The target is a HypC/HybG/HupF family hydrogenase formation chaperone from a Candidatus Woesearchaeota archaeon. The site considered here spans several strands and their neighbouring loops, and the binder is an antibody Fv.

Target sequence: MCLAIPGKVVKVEKGFATIDYSGEQRKASTELVDVDAGDYVIVQAQFIIQKIPEKEAIEAIKVWQDKK

Starting design: VH: QVQLVQSGGGVVQPRRSLRLSCAASGFTFSNSWMHWVRQAPGKGLEWVAVISSDGSEKYYADSVKGRFTVSRDNSKNTLYLQMNSLRAEDTSVYYCARVRGDDDDDDLSQGPLETWGQGTLVTVSS VL: QPVLTQPPSASGSPGQRVTISCSGSSSNDGAMIVNWYQQLPGTAPKLLIYSSKYRHSGVPDRFSGSKSGTSASLAISGLQSEDEAVYYCAASFRSLPGRVVFGGGTKLTVL

Structure prediction before any mutation:
Amino acid sequence: MCLAIPGKVVKVEKGFATIDYSGEQRKASTELVDVDAGDYVIVQAQFIIQKIPEKEAIEAIKVWQDKK
Amino acid sequence: QVQLVQSGGGVVQPRRSLRLSCAASGFTFSNSWMHWVRQAPGKGLEWVAVISSDGSEKYYADSVKGRFTVSRDNSKNTLYLQMNSLRAEDTSVYYCARVRGDDDDDDLSQGPLETWGQGTLVTVSS
Amino acid sequence: QPVLTQPPSASGSPGQRVTISCSGSSSNDGAMIVNWYQQLPGTAPKLLIYSSKYRHSGVPDRFSGSKSGTSASLAISGLQSEDEAVYYCAASFRSLPGRVVFGGGTKLTVL
């Protein structure tokens, strides 16, 4: 199964958060996991399912980018 | 103004076909997921089908799977429902509905049905 | 298939508070987003509450919603005669992407 790429929470609104993926933003539901701006998250089927510690998230994003 | 104007209903015999249309205006149609929802006379709402903004994903209720096809033409801002092999239990008012999105390019599949068409009656009767 | 259960009817007098329940099956993961729709007689449904508790634009603040686990509730305070309608809960689920499940509807009578 492919690893999901972490995204960074930019803002939290009414039931949804805006998630940044290296400049591309998408929304996901906060129904399962409470988040704050600056958190790194995994999203599945437009639900935030997990928060990822910043260090691990940055490393995962870097590995993905280096695979060019 | 955001508006969905429906057409194509009528009375048809069982096992015949009918195509419903839903013309959209006042929003960027190609950014919105669209649904069909039906309501039999005196009954509740029943979800029928959904189509993604670019048409690449389609999902159907079990009651219509294999008989109904949802489609869209983004160049004409129009949603369609092709209904084949019609049965008496398909008699309903059919509504098209637009999933709420902000004006961004968000492809929000899990959003509410913000805008509804006026409904089109389909009667399947011999 | 998930089922959303609503009482078939509810009633209240003008000025009272009425609540309408919406219960999902706990056998399906409780990851769901609940919306509420109002249907006045002879008209299309319209959105009232989205994401369990947020009012759609133009909806009076006497309408409110809440959710706990797999159960949701719509409350109408200060009940008015024009609130007489059928109210539907509807949900989308993480396990059923793109799909919507409607409750059976609750016919609200204003006495």

Numbering is sequential along each chain. Binder residues are prefixed VH or VL, and unprefixed residues belong to the target. All structures and outcomes are computed predictions, untested by experiment. Each mutant is compared with the template, the best design up to that point. The starting design, which is the first template, has no reliably modelled binding mode.

The first mutant, VL R94I in CDR-L3, ranks better and becomes the template. A defined complex emerges, with the isoleucine against Q44 and F47. A compact hydrophobic side chain probably suits the F47 ring better than a long, charged arginine.

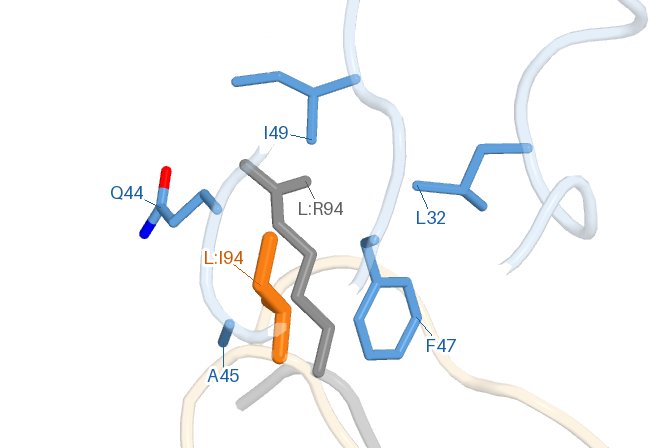
VL R94I near Q44, A45 and F47, with the old side chain gray, the new one orange and target residues blue. Throughout, dashed lines are the polar contacts of just the one model drawn; the description keeps to bonds found in a majority of the models.

VL Y50T, a framework substitution, is predicted to bind worse. The tyrosine lies against K14, whereas the mutant cannot be docked with confidence. Threonine is probably too short to replace an aromatic face along the lysine's aliphatic stem.

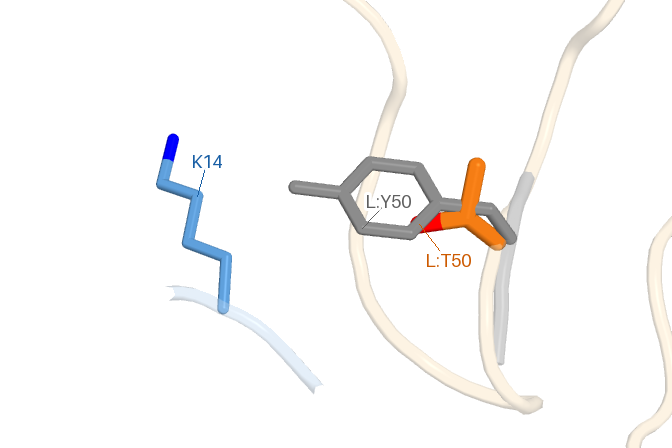
VL Y50T beside K14.

Combining VH L108K, VH G111S and VL Y50H weakens the modelled interaction. In the template, VH L108 meets F16 and K27, VH G111 grazes F16, and VL Y50 contacts K14. The mutant's placement is uncertain. A lysine beside K27 may be repelled, although the three effects cannot be separated.

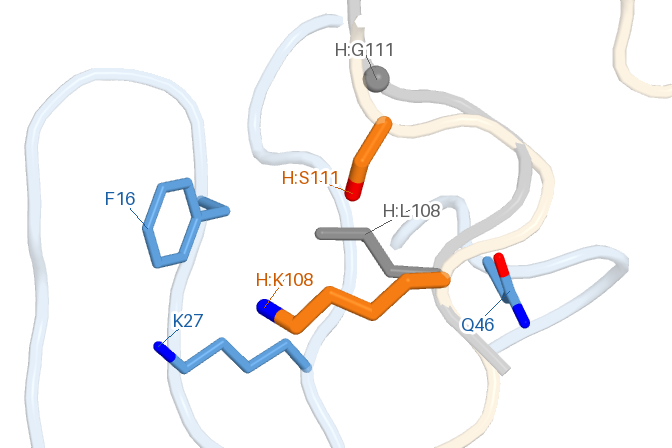
VH L108K and VH G111S near F16, K27 and Q46.

VH S109A with VL Y54T ranks far worse, and no dependable complex is found. VH S109 hydrogen-bonds to Q46 through its backbone, which alanine could also do. Losing the CDR-L2 tyrosine that covers K14 and G15 is thus a plausible, though unisolated, cause.

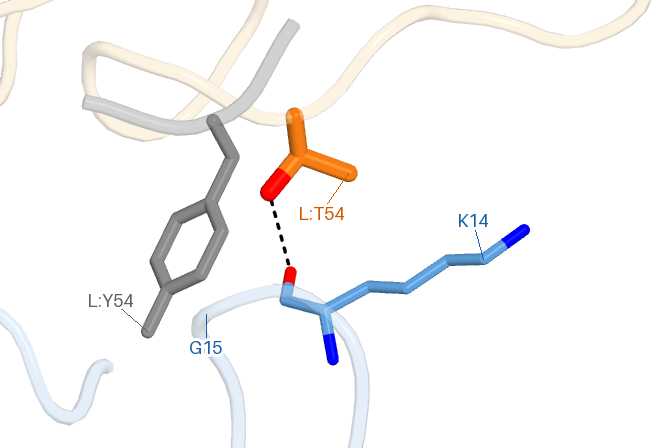
VL Y54T beside K14 and G15.

The pair VH D104V and VH Q110F leaves the ranking essentially unchanged and is not retained. Valine gives up a salt bridge to K27. Phenylalanine trades hydrogen bonds to A45 and Q46, and contact with F47, for packing against A28, S29 and Q46. The added nonpolar surface may offset the polar losses.

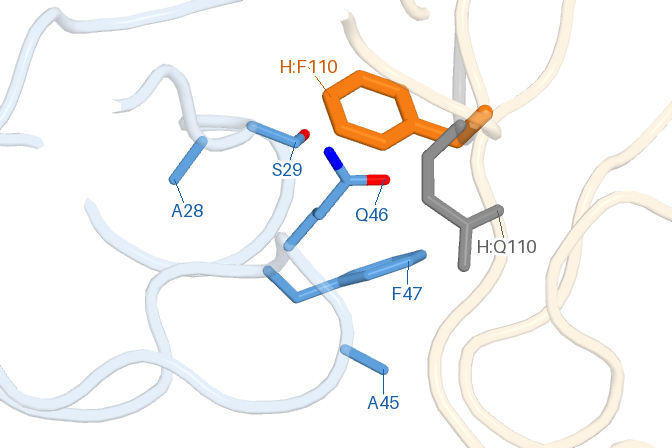
VH Q110F among A28, S29, A45, Q46 and F47.

With VH S109Y and VL M32Y, the modelled interaction gets much stronger, and both enter the template. VH Y109 keeps the backbone hydrogen bond to Q46 and adds packing against A45 and Q46. VL Y32, like the methionine, only brushes E31 and F47. The contacts point toward the CDR-H3 tyrosine covering more of this loop, but neither substitution is tested alone.

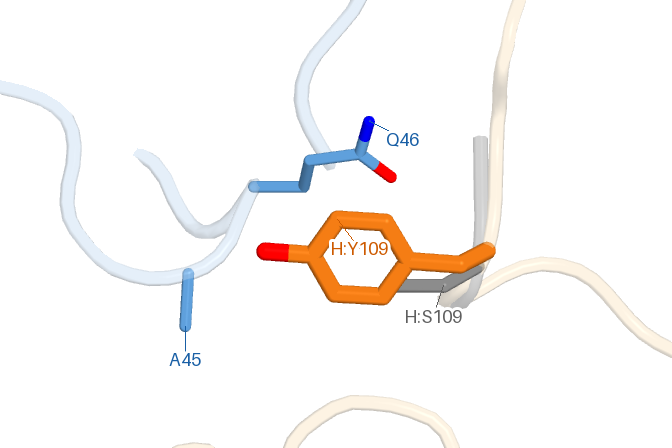
VH S109Y beside A45 and Q46.

The mutant carrying VH V99T, VH Y109A and VH Q110L is far inferior by the score and has no settled binding mode. VH V99 makes no persistent target contact, but the other two residues grip A45 through F47. Removing both a ring and a hydrogen-bonding amide probably loosens that hold.

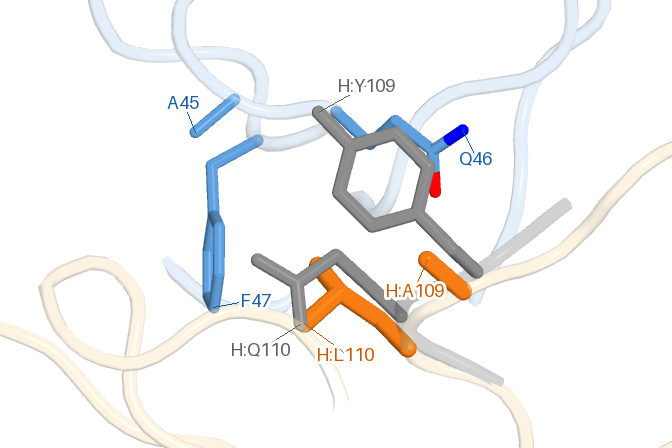
VH Q110L and VH Y109A near A45, Q46 and F47.

VH Y109I, VH G111Y and VL S52D together are predicted to bind much worse, with no trustworthy pose. Isoleucine may cover A45 and Q46 less well, and tyrosine may crowd F16 where glycine just fits. Aspartate also puts a negative charge where VL S52 hydrogen-bonds to the acidic E31. Any of these could contribute.

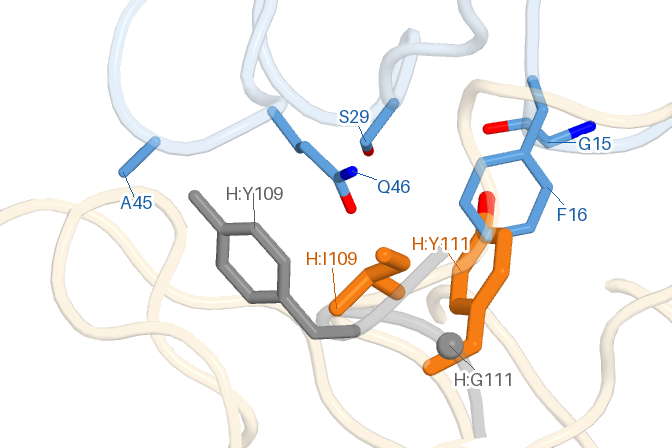
VH Y109I and VH G111Y, laid onto the template's pose, near F16, A45 and Q46.

VH D106S, VH L108V and VL I94L jointly rank about level with the template, which is kept. VH position 106 has no lasting target contact with either residue. The valine retains F16 and also touches K27, while the leucine preserves packing on Q44 and F47. These aliphatic exchanges appear tolerable in combination.

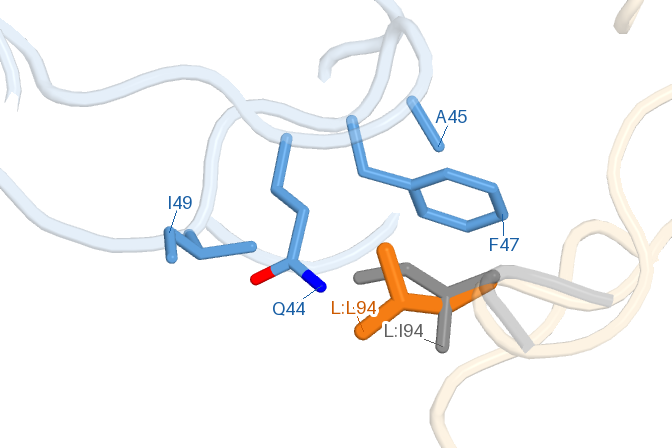
VL I94L near Q44, A45, F47 and I49.

Pairing VH Y109T with VL I94F makes the modelled interaction much weaker and leaves the pose unresolved. Both replaced residues pack against the segment from Q44 to F47. Threonine may supply too little surface there, and phenylalanine too much bulk.

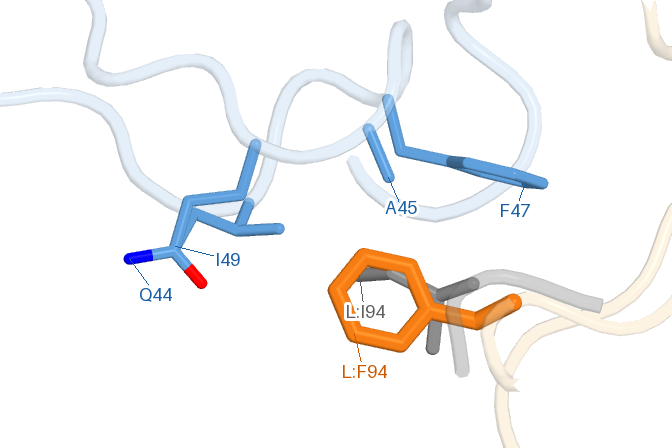
VL I94F near Q44, A45, F47 and I49.

The VL Y32F and VL F93D mutant ranks far worse and cannot be placed reliably. Both original residues skim F47, and VL Y32 also skims E31, so direct contacts explain little of the drop. The aromatics may support the light-chain loops, or a charge near F47 may be unfavorable.

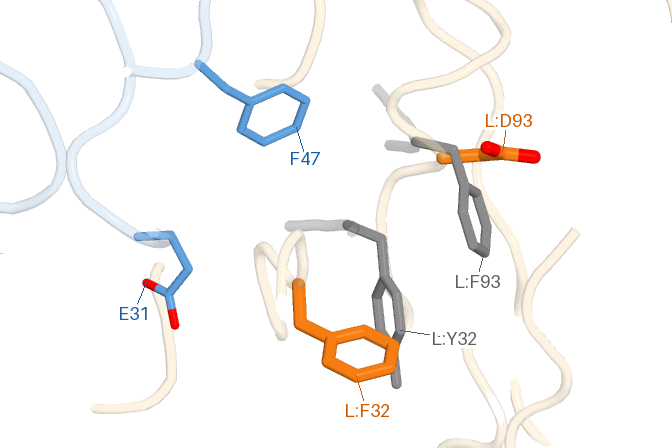
VL Y32F and VL F93D near E31 and F47.

VH G101N alone makes no appreciable difference to the ranking and is not adopted. Neither glycine nor asparagine engages the target consistently in this background.

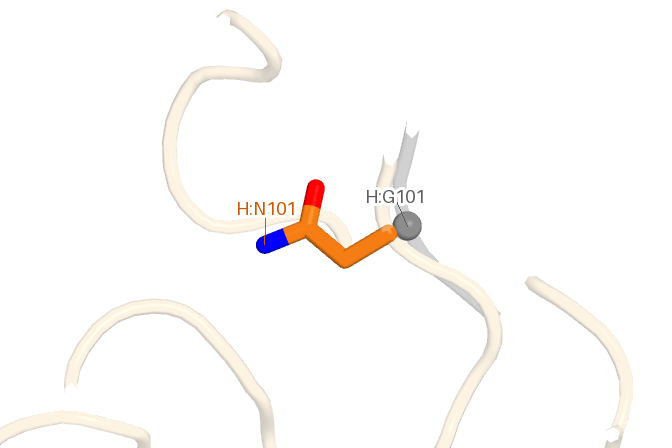
VH G101N, with no target residue close enough to be drawn.

On its own, VL I94F is predicted to bind much worse. The phenylalanine loses the isoleucine's contacts with Q44 and F47, and both VH Y109 and VL P97 lose their packing on A45. The rigid ring seems to fit poorly and disturb neighbouring loops, which could also account for the earlier result with VH Y109T.

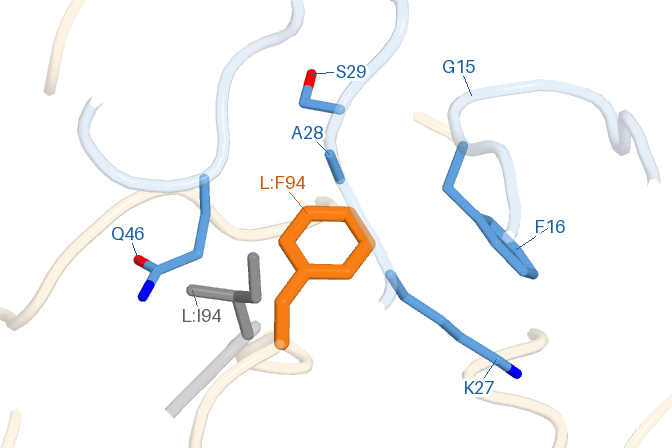
VL I94F, with the template laid onto the mutant's pose and G15, F16, K27, A28, S29 and Q46 drawn.

The combination of VH G101N, VH D105W and VH L108F is superior by the score and becomes the template. VH W105 lies across T18, Q25, R26 and K27, where aspartate had no stable contact. VH F108 extends the leucine's contact with F16 to K27, A28 and Q46, and VH N101 now hydrogen-bonds to K27. The K27 salt bridge passes from VH D102 to VH D103, VH D102 no longer sits near the like-charged E13, and VH D106 engages R26 and the K27 backbone. VH Y109 gives up packing on A45. Since VH G101N was neutral alone, the gain probably depends on one or both aromatics covering the strands.

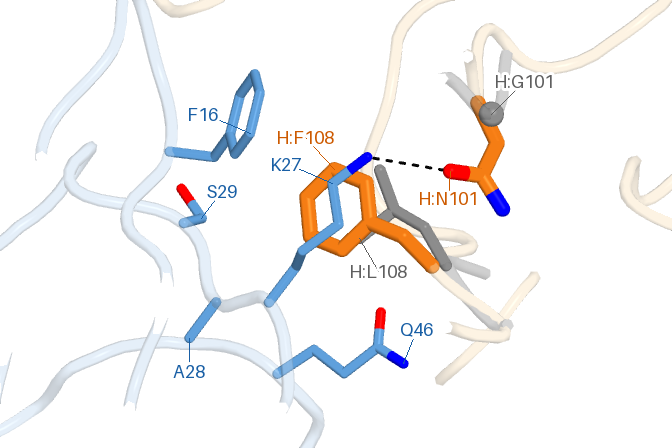
VH L108F and VH G101N near F16, K27, A28, S29 and Q46.

VH F108L with VL I94V ranks far worse. The leucine reaches only F16, and hydrogen bonds from VH N101 to K27 and from the VL V34 backbone to E31 disappear. The valine still meets Q44 and F47, while VH Y109 regains packing on A45 and VH Q110 a backbone bond to Q46. Reduced coverage at VH position 108 is a likely factor, but the smaller valine may share responsibility.

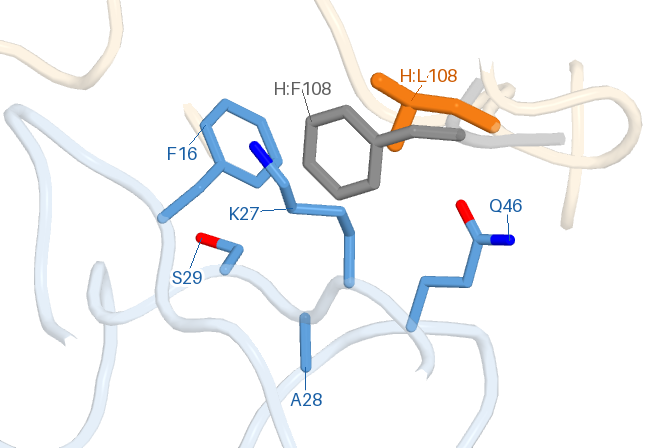
VH F108L near F16, K27, A28, S29 and Q46.

The best design overall carries VH G101N, VH D105W, VH L108F, VH S109Y, VL M32Y and VL R94I. It ranks far better than the start, and its interface is predicted with confidence.

Final design: VH: QVQLVQSGGGVVQPRRSLRLSCAASGFTFSNSWMHWVRQAPGKGLEWVAVISSDGSEKYYADSVKGRFTVSRDNSKNTLYLQMNSLRAEDTSVYYCARVRNDDDWDDFYQGPLETWGQGTLVTVSS VL: QPVLTQPPSASGSPGQRVTISCSGSSSNDGAYIVNWYQQLPGTAPKLLIYSSKYRHSGVPDRFSGSKSGTSASLAISGLQSEDEAVYYCAASFISLPGRVVFGGGTKLTVL

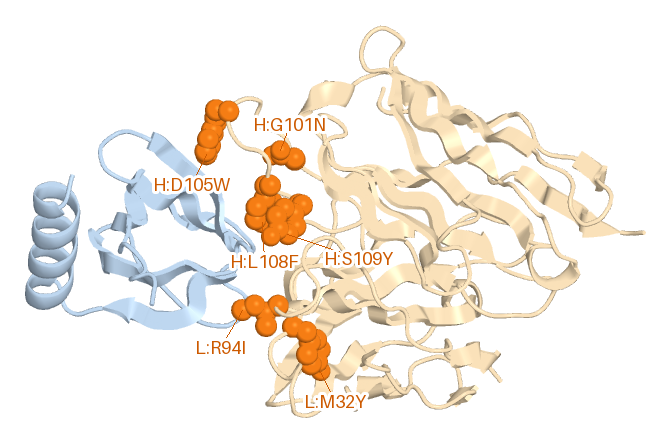
The final complex, with the target pale blue, the binder pale orange and side chains that differ from the start as orange spheres.

The predictions favor an aromatic-rich CDR-H3: VH W105 over T18 and Q25 through K27, VH F108 against F16, K27 and A28, and VH Y109 at A45 and Q46. Polar partners complete this surface, with VH N101, VH D103 and VH D106 around K27, and VH Q110 bonding to the A45 backbone.

On the light chain, they favor a medium-sized aliphatic residue at VL position 94 against Q44 and F47, either isoleucine or possibly leucine. VL Y50 and VL Y54 cover K14, while VL S52, VL K67 and the VL V34 backbone give E31 polar partners.

The clearest changes to avoid are arginine or phenylalanine at VL position 94 and threonine at VL position 50. Evidence from combined substitutions also argues, less firmly, against shrinking VH F108, VH Y109 or VL Y54, enlarging VH G111, replacing VL F93 with an acid, or placing like charges beside K27 or E31.